Engineer: The target is a bacterial BFD-like [2Fe-2S]-binding domain-containing protein: MIDLDTEICVCNSLTLKDIAECIKENNFTTLEELLENDICPMGDKCESCRDEGYHNDGLNLPMVLAMVKRKQI

The starting antibody Fv is: VH: QVQLVQSGAEVKKPGASVKVSCKASGYETSYLLINWVRQATGQGLEWMGWIRLRNGRIGYAQKFQGRVTMTRNTSISTAYMELSSLRSEDTAVYYCARLPTQGEARSKAYWGQGTTVTVSS VL: QSVLTQPPSVSAAPGQKVTISCSGSSSILEKNPVSWYQQLPGTAPKLLIYDDNKRASGIPDRFSGSKSGTSATLGITGLQTGDEADYYCGTRDISGIPRWVFGGGTKLTVL

Here is the predicted structure of the unmutated complex.
Amino acid sequence: MIDLDTEICVCNSLTLKDIAECIKENNFTTLEELLENDICPMGDKCESCRDEGYHNDGLNLPMVLAMVKRKQI
Amino acid sequence: QVQLVQSGAEVKKPGASVKVSCKASGYETSYLLINWVRQATGQGLEWMGWIRLRNGRIGYAQKFQGRVTMTRNTSISTAYMELSSLRSEDTAVYYCARLPTQGEARSKAYWGQGTTVTVSS
Amino acid sequence: QSVLTQPPSVSAAPGQKVTISCSGSSSILEKNPVSWYQQLPGTAPKLLIYDDNKRASGIPDRFSGSKSGTSATLGITGLQTGDEADYYCGTRDISGIPRWVFGGGTKLTVL
């Protein structure tokens, strides 16, 4: 079961739920849109958030985008 | 652009509580992460904690755990900071602020005007 | 005692250059972006520099920032009497429980 309170962007204190809602409400479809937005700013310089997840095996931003696109969250 | 406007100055006695408000207005207010920072006269900036306006999530500085409560009212885009069991050393200017987030493409830091809280017997 | 150390005061004549240092551990400064704030007397702080070396909107290029190892530096050239203020460095420390930390502040006097 996916924990919506999992913190994905530690630098900006954004949880999976926060990011998913921002993606849905603003119709973001690409990582670039998500990283460059001024509504829920992401840590585009934090490679852990972009590529690997904060704890190596954790969720990253591309995975969250895919989950929203697939309506898994 | 975002503006942060705070409530007026307060004079309190030791042992009382104070609740300072911070109204956010302008563009893009729902996802604001409002930080509270205080500054005693002639001293530096001391971070107290943050609250996310959208959902009320909080993070308190360890020093203030148990004495500080941060809340918000989303319908008026307002954050609140309440500090209990006041002492004279709590006399300070209290600021709400949006501080720079990592990876931000534009400089978006906003400070409220400050709220002077004086604790005296 | 501040986690980030700044000199308590610096001074220089109008038109001159000054630098203000901000020292801390490598675990805090190397990994976390530094921001700098100007606080004019009786006012709220104002952002000057973010991400170590980027000027905030409306900040003239005579203000600059840099960071190397355990030290960050604010540089101010062409000093004006209106630059007389307190200056703070700050960073969001995520090495443990996330928190904001600020330097103790530096009073700049323009003589």

How does it sit?

Analyst: All structures and binding effects here are model predictions, untested by any assay. Numbering is sequential along each chain; HC and LC mark the heavy and light chains, and unmarked residues are the target's.

HC Arg52 and LC Arg92 hydrogen-bond to the backbone between Val10 and Ser13, while HC Tyr31 rests against Cys22, Ile39 and Cys40. Around them, HC Arg54, HC Arg57 and HC Arg106 pair with acidic residues.

Engineer: What does HC Arg52Ala/LC Asp51Trp do?

Analyst: The predicted effect is neutral, so the start remains the parent. Alanine gives up backbone hydrogen bonds to Asn12 and Ser13, and tryptophan loses the Lys45 salt bridge. A new bond from HC Asn55 to Ser13 may partly compensate.

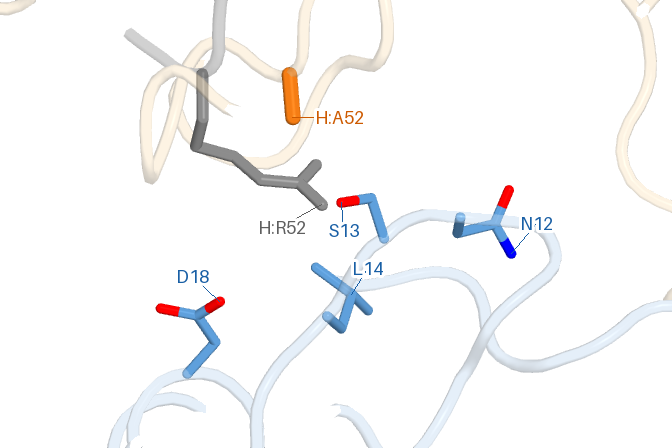
HC Arg52Ala near Asn12 and Ser13, with the old side chain gray, the new orange and target residues blue. Only one of the repeated predictions is pictured each time, with dashes for its possible hydrogen bonds; the text goes by what most predictions agree on, which may be fewer bonds.

Engineer: And HC Arg106His/LC Arg92Ile?

Analyst: It is a far poorer predicted binder. The changes remove arginines that held Asp38 and the Val10–Ser13 stretch, respectively. No reliable pose emerges to show which matters more.

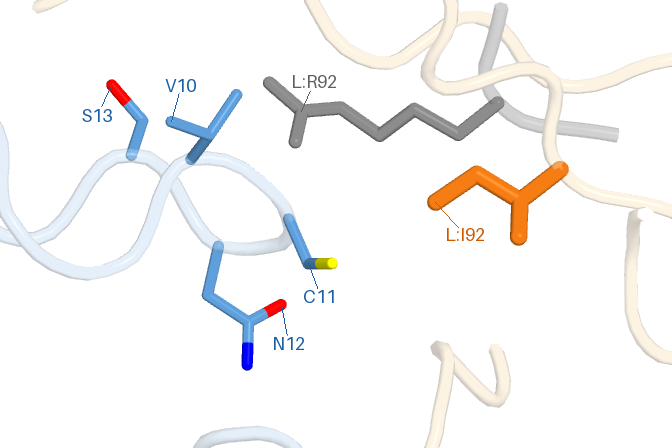
LC Arg92Ile beside Val10, Cys11 and Ser13.

Engineer: What about HC Glu28Met/HC Arg57Thr?

Analyst: The predicted effect is negative. HC Glu28 only grazed Ile39, whereas HC Arg57 formed salt bridges with Glu7 and Asp18. Threonine cannot replace those, but the placement is too uncertain to assign blame.

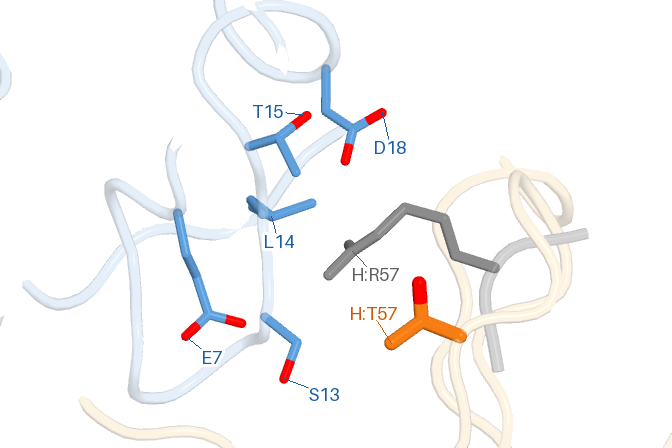
HC Arg57Thr near Glu7 and Asp18.

Engineer: HC Glu28Asn/HC Ala105Arg?

Analyst: This is a better predicted binder and becomes the parent. HC Asn28 settles against Ile39. In CDR-H3, where alanine had no lasting contact, HC Arg105 forms salt bridges with Glu32 and Glu36, despite Arg50 nearby. A long, positive side chain plausibly suits this acidic patch, though either change could contribute.

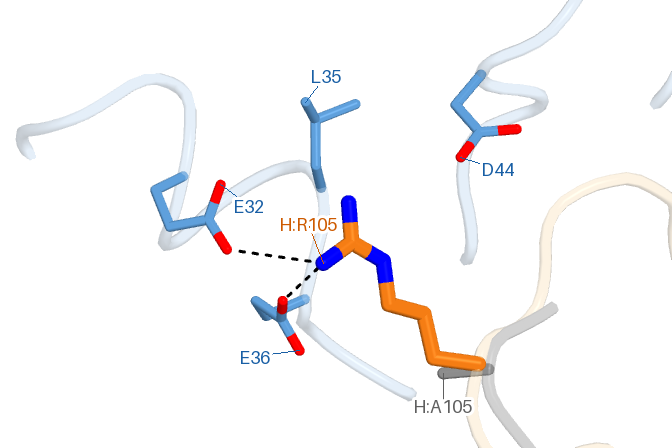
HC Ala105Arg with Glu32, Glu36 and Asp44.

Engineer: How does HC Leu33Phe/HC Arg57Lys fare?

Analyst: Its predicted effect is strongly negative. HC Leu33 lay at the edge of Asn12 and Ser13, where a ring may not fit. Lysine keeps the charge of HC Arg57 but offers fewer hydrogen bonds. Without a dependable pose, both explanations are tentative.

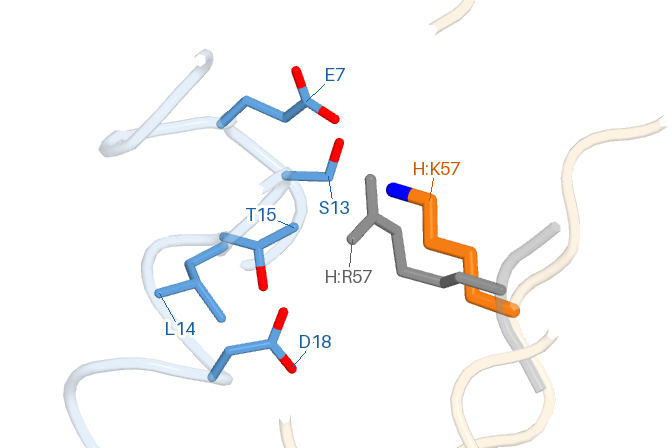
HC Arg57Lys near Glu7, Ser13 and Asp18.

Engineer: And HC Arg52Gln?

Analyst: The predicted effect is positive, and the change carries forward. In CDR-H2, glutamine keeps the Asn12 backbone bond and lies against Ser13 and Leu14. HC Leu33 now meets Asn12, and HC Tyr31 and HC Arg54 meet Asp18, although HC Arg57 loses its bridge there. The shorter side chain may let its neighbors sit closer.

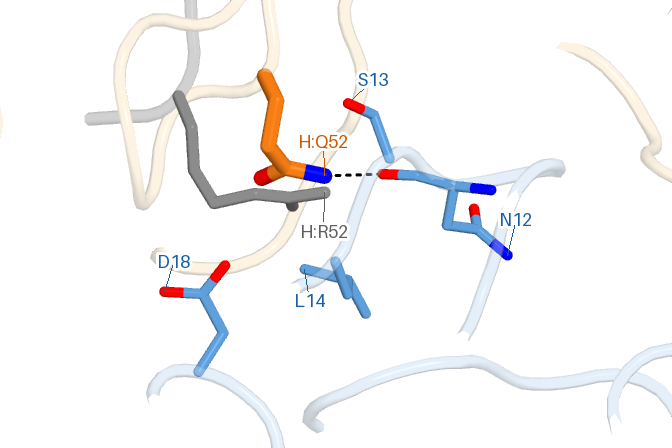
HC Arg52Gln beside Asn12, Ser13 and Leu14.

Engineer: What about HC Gln102Asn/LC Arg92Leu?

Analyst: It is a better predicted binder, and the new parent. HC Asn102 still touches Cys11, while LC Leu92 trades a backbone hydrogen bond for packing against that cysteine. LC Pro98 gains Val10, and HC Thr101 bonds to Asn12. Nonpolar cover may suit this spot, but neither change is isolated.

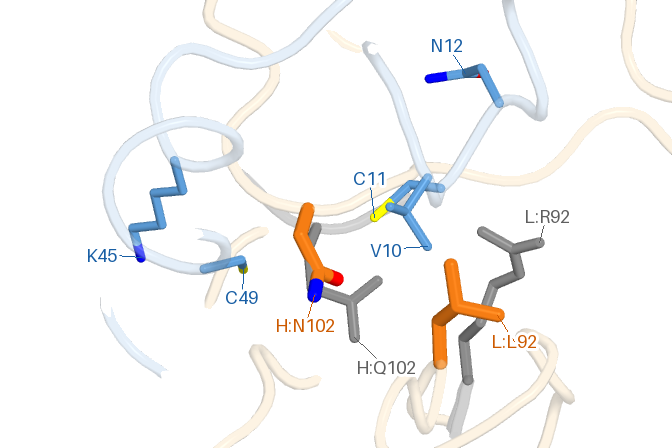
HC Gln102Asn/LC Arg92Leu around Val10, Cys11 and Asn12.

Engineer: HC Arg57His/HC Arg106Gly?

Analyst: Predicted binding is about level, and the parent stays. Histidine drops the links to Asp5 and Glu7, and glycine drops a bond to the Glu36 backbone. LC Lys31 picks up Glu52, but the contacts don't really explain why the losses cost so little.

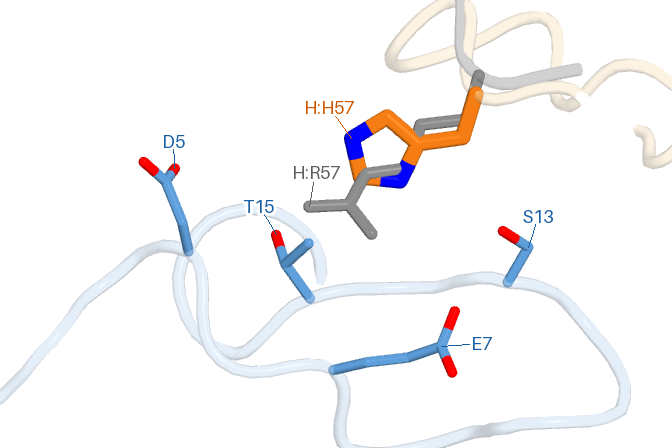
HC Arg57His near Asp5, Glu7 and Thr15.

Engineer: What does HC Gln52Ile/HC Glu104Ser do?

Analyst: It gives a much poorer predicted binder. Isoleucine's side chain cannot make glutamine's Asn12 bond, while HC Glu104 only skimmed Asn12 and the Pro41–Gly43 loop. The complex is too uncertain to reveal the cause.

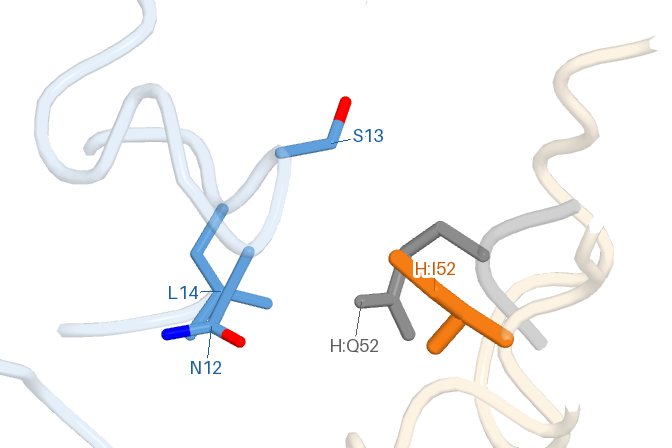
HC Gln52Ile beside Asn12, Ser13 and Leu14.

Engineer: And HC Leu33Tyr?

Analyst: The predicted effect is strongly negative. Leucine sat against Asn12, and the tyrosine variant has no trustworthy pose. Together with the phenylalanine variant, this suggests too little room for an aromatic ring.

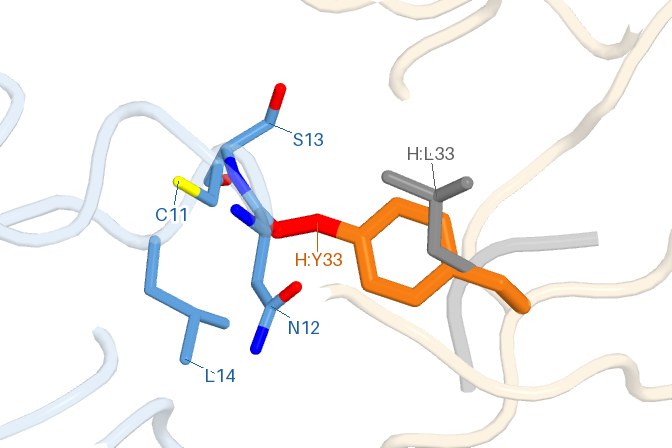
HC Leu33Tyr near Asn12 and Ser13.

Engineer: How about HC Gln52Thr/HC Arg105Phe?

Analyst: That is a far poorer predicted binder. Threonine loses the Asn12 bond. Phenylalanine touches Glu36 but forfeits the parent's salt bridges to Glu32, Glu36 and Asp44. Both losses could matter.

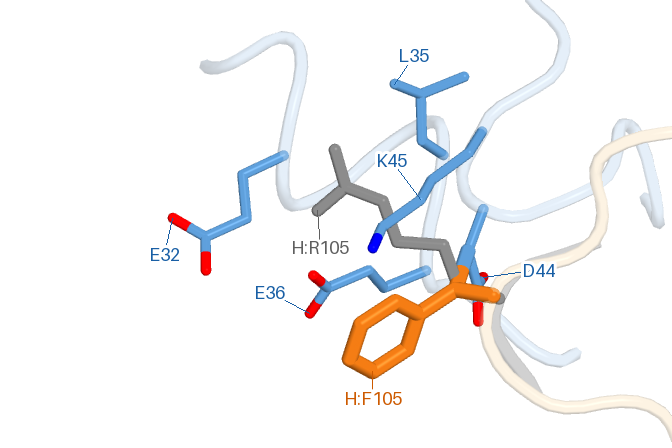
HC Arg105Phe with Glu32, Glu36 and Asp44.

Engineer: HC Asn28Thr?

Analyst: The predicted effect is neutral, so asparagine stays. Both residues lean on Ile39, suggesting either small polar side chain serves this CDR-H1 position.

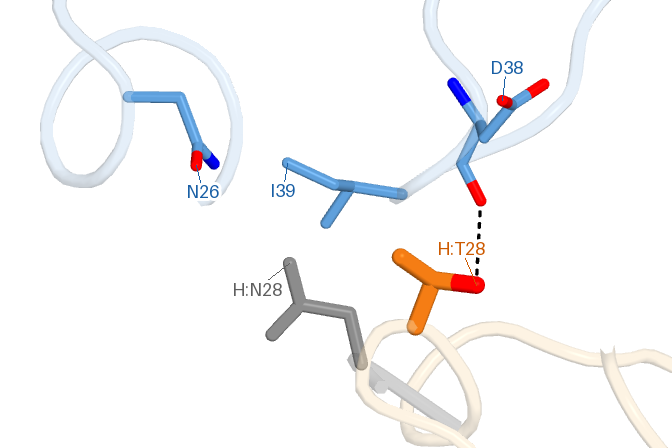
HC Asn28Thr beside Ile39.

Engineer: And HC Arg106Asn?

Analyst: Predicted binding is essentially unchanged, and the parent is kept. The Glu36 backbone bond disappears with no steady replacement, so it probably contributes little.

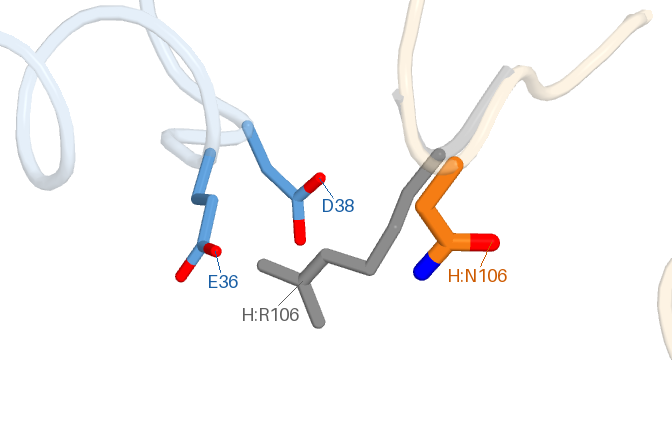
HC Arg106Asn near Glu36 and Asp38.

Engineer: What about HC Tyr31His/HC Asn102Ser?

Analyst: It is a poorer predicted binder. Histidine keeps Asp18 and Cys40 and adds Leu14, but loses Cys22 and swaps Ile39 packing for a backbone bond. Serine touches Lys45 instead of Cys11. Either smaller residue may loosen the fit.

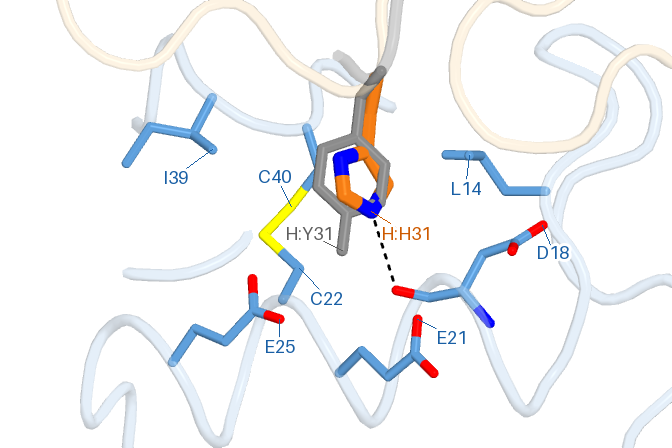
HC Tyr31His among Asp18, Cys22, Ile39 and Cys40.

Engineer: How does HC Asn102Gly/HC Arg106Asn fare?

Analyst: The predicted effect is negative. Glycine leaves Cys11, HC Gly103 loses its backbone bond to Asp44, and HC Arg105 loses Glu32, although HC Asn106 reaches Asn12 and Pro41. Since HC Arg106Asn alone is neutral, glycine is the likelier cause, perhaps by making the loop too flexible.

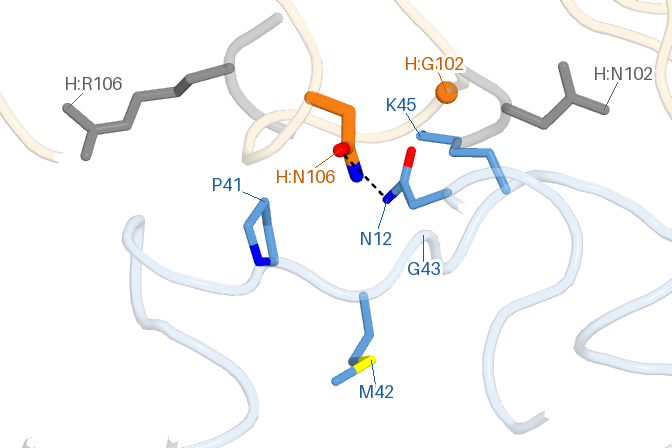
HC Asn102Gly/HC Arg106Asn near Asn12, Pro41 and Lys45, with the old binder laid onto the new pose.

Engineer: Which design ranks highest overall?

Analyst: The one carrying HC Glu28Asn/HC Arg52Gln/HC Gln102Asn/HC Ala105Arg/LC Arg92Leu. It is a far better predicted binder than the start, with moderate confidence in its interface.

Its sequence is: VH: QVQLVQSGAEVKKPGASVKVSCKASGYNTSYLLINWVRQATGQGLEWMGWIQLRNGRIGYAQKFQGRVTMTRNTSISTAYMELSSLRSEDTAVYYCARLPTNGERRSKAYWGQGTTVTVSS VL: QSVLTQPPSVSAAPGQKVTISCSGSSSILEKNPVSWYQQLPGTAPKLLIYDDNKRASGIPDRFSGSKSGTSATLGITGLQTGDEADYYCGTLDISGIPRWVFGGGTKLTVL

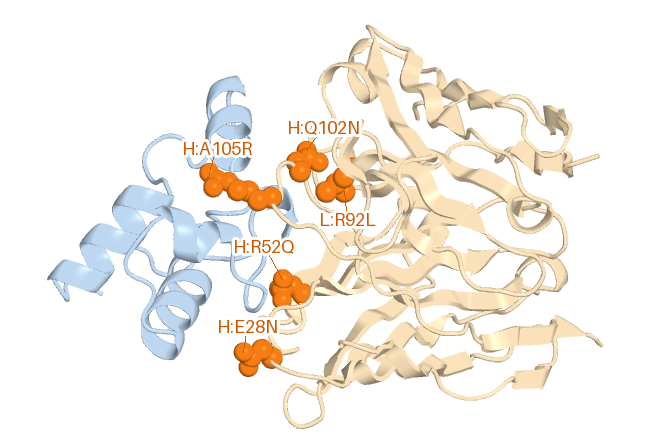
The final complex, with the target pale blue, the binder pale orange and side chains that differ from the start as orange spheres.

Engineer: What does this target want from a binder?

Analyst: The predictions favor a close fit along Val10–Leu14: glutamine at HC 52 to bond with the backbone, leucine at HC 33, and HC Asn102 and LC Leu92 against Cys11. Around that, they favor HC Tyr31 spanning Cys22 and Ile39, and positive charge facing the acidic helices, from HC Arg105 and the unvaried HC Arg54. HC 28, HC 57 and HC 106 tolerate some substitution.

They argue against aromatic rings at HC 33 and, less certainly because the changes come in pairs, against beta-branched residues at HC 52 or LC 92, very small ones at HC 102, and losing the charge at HC 105.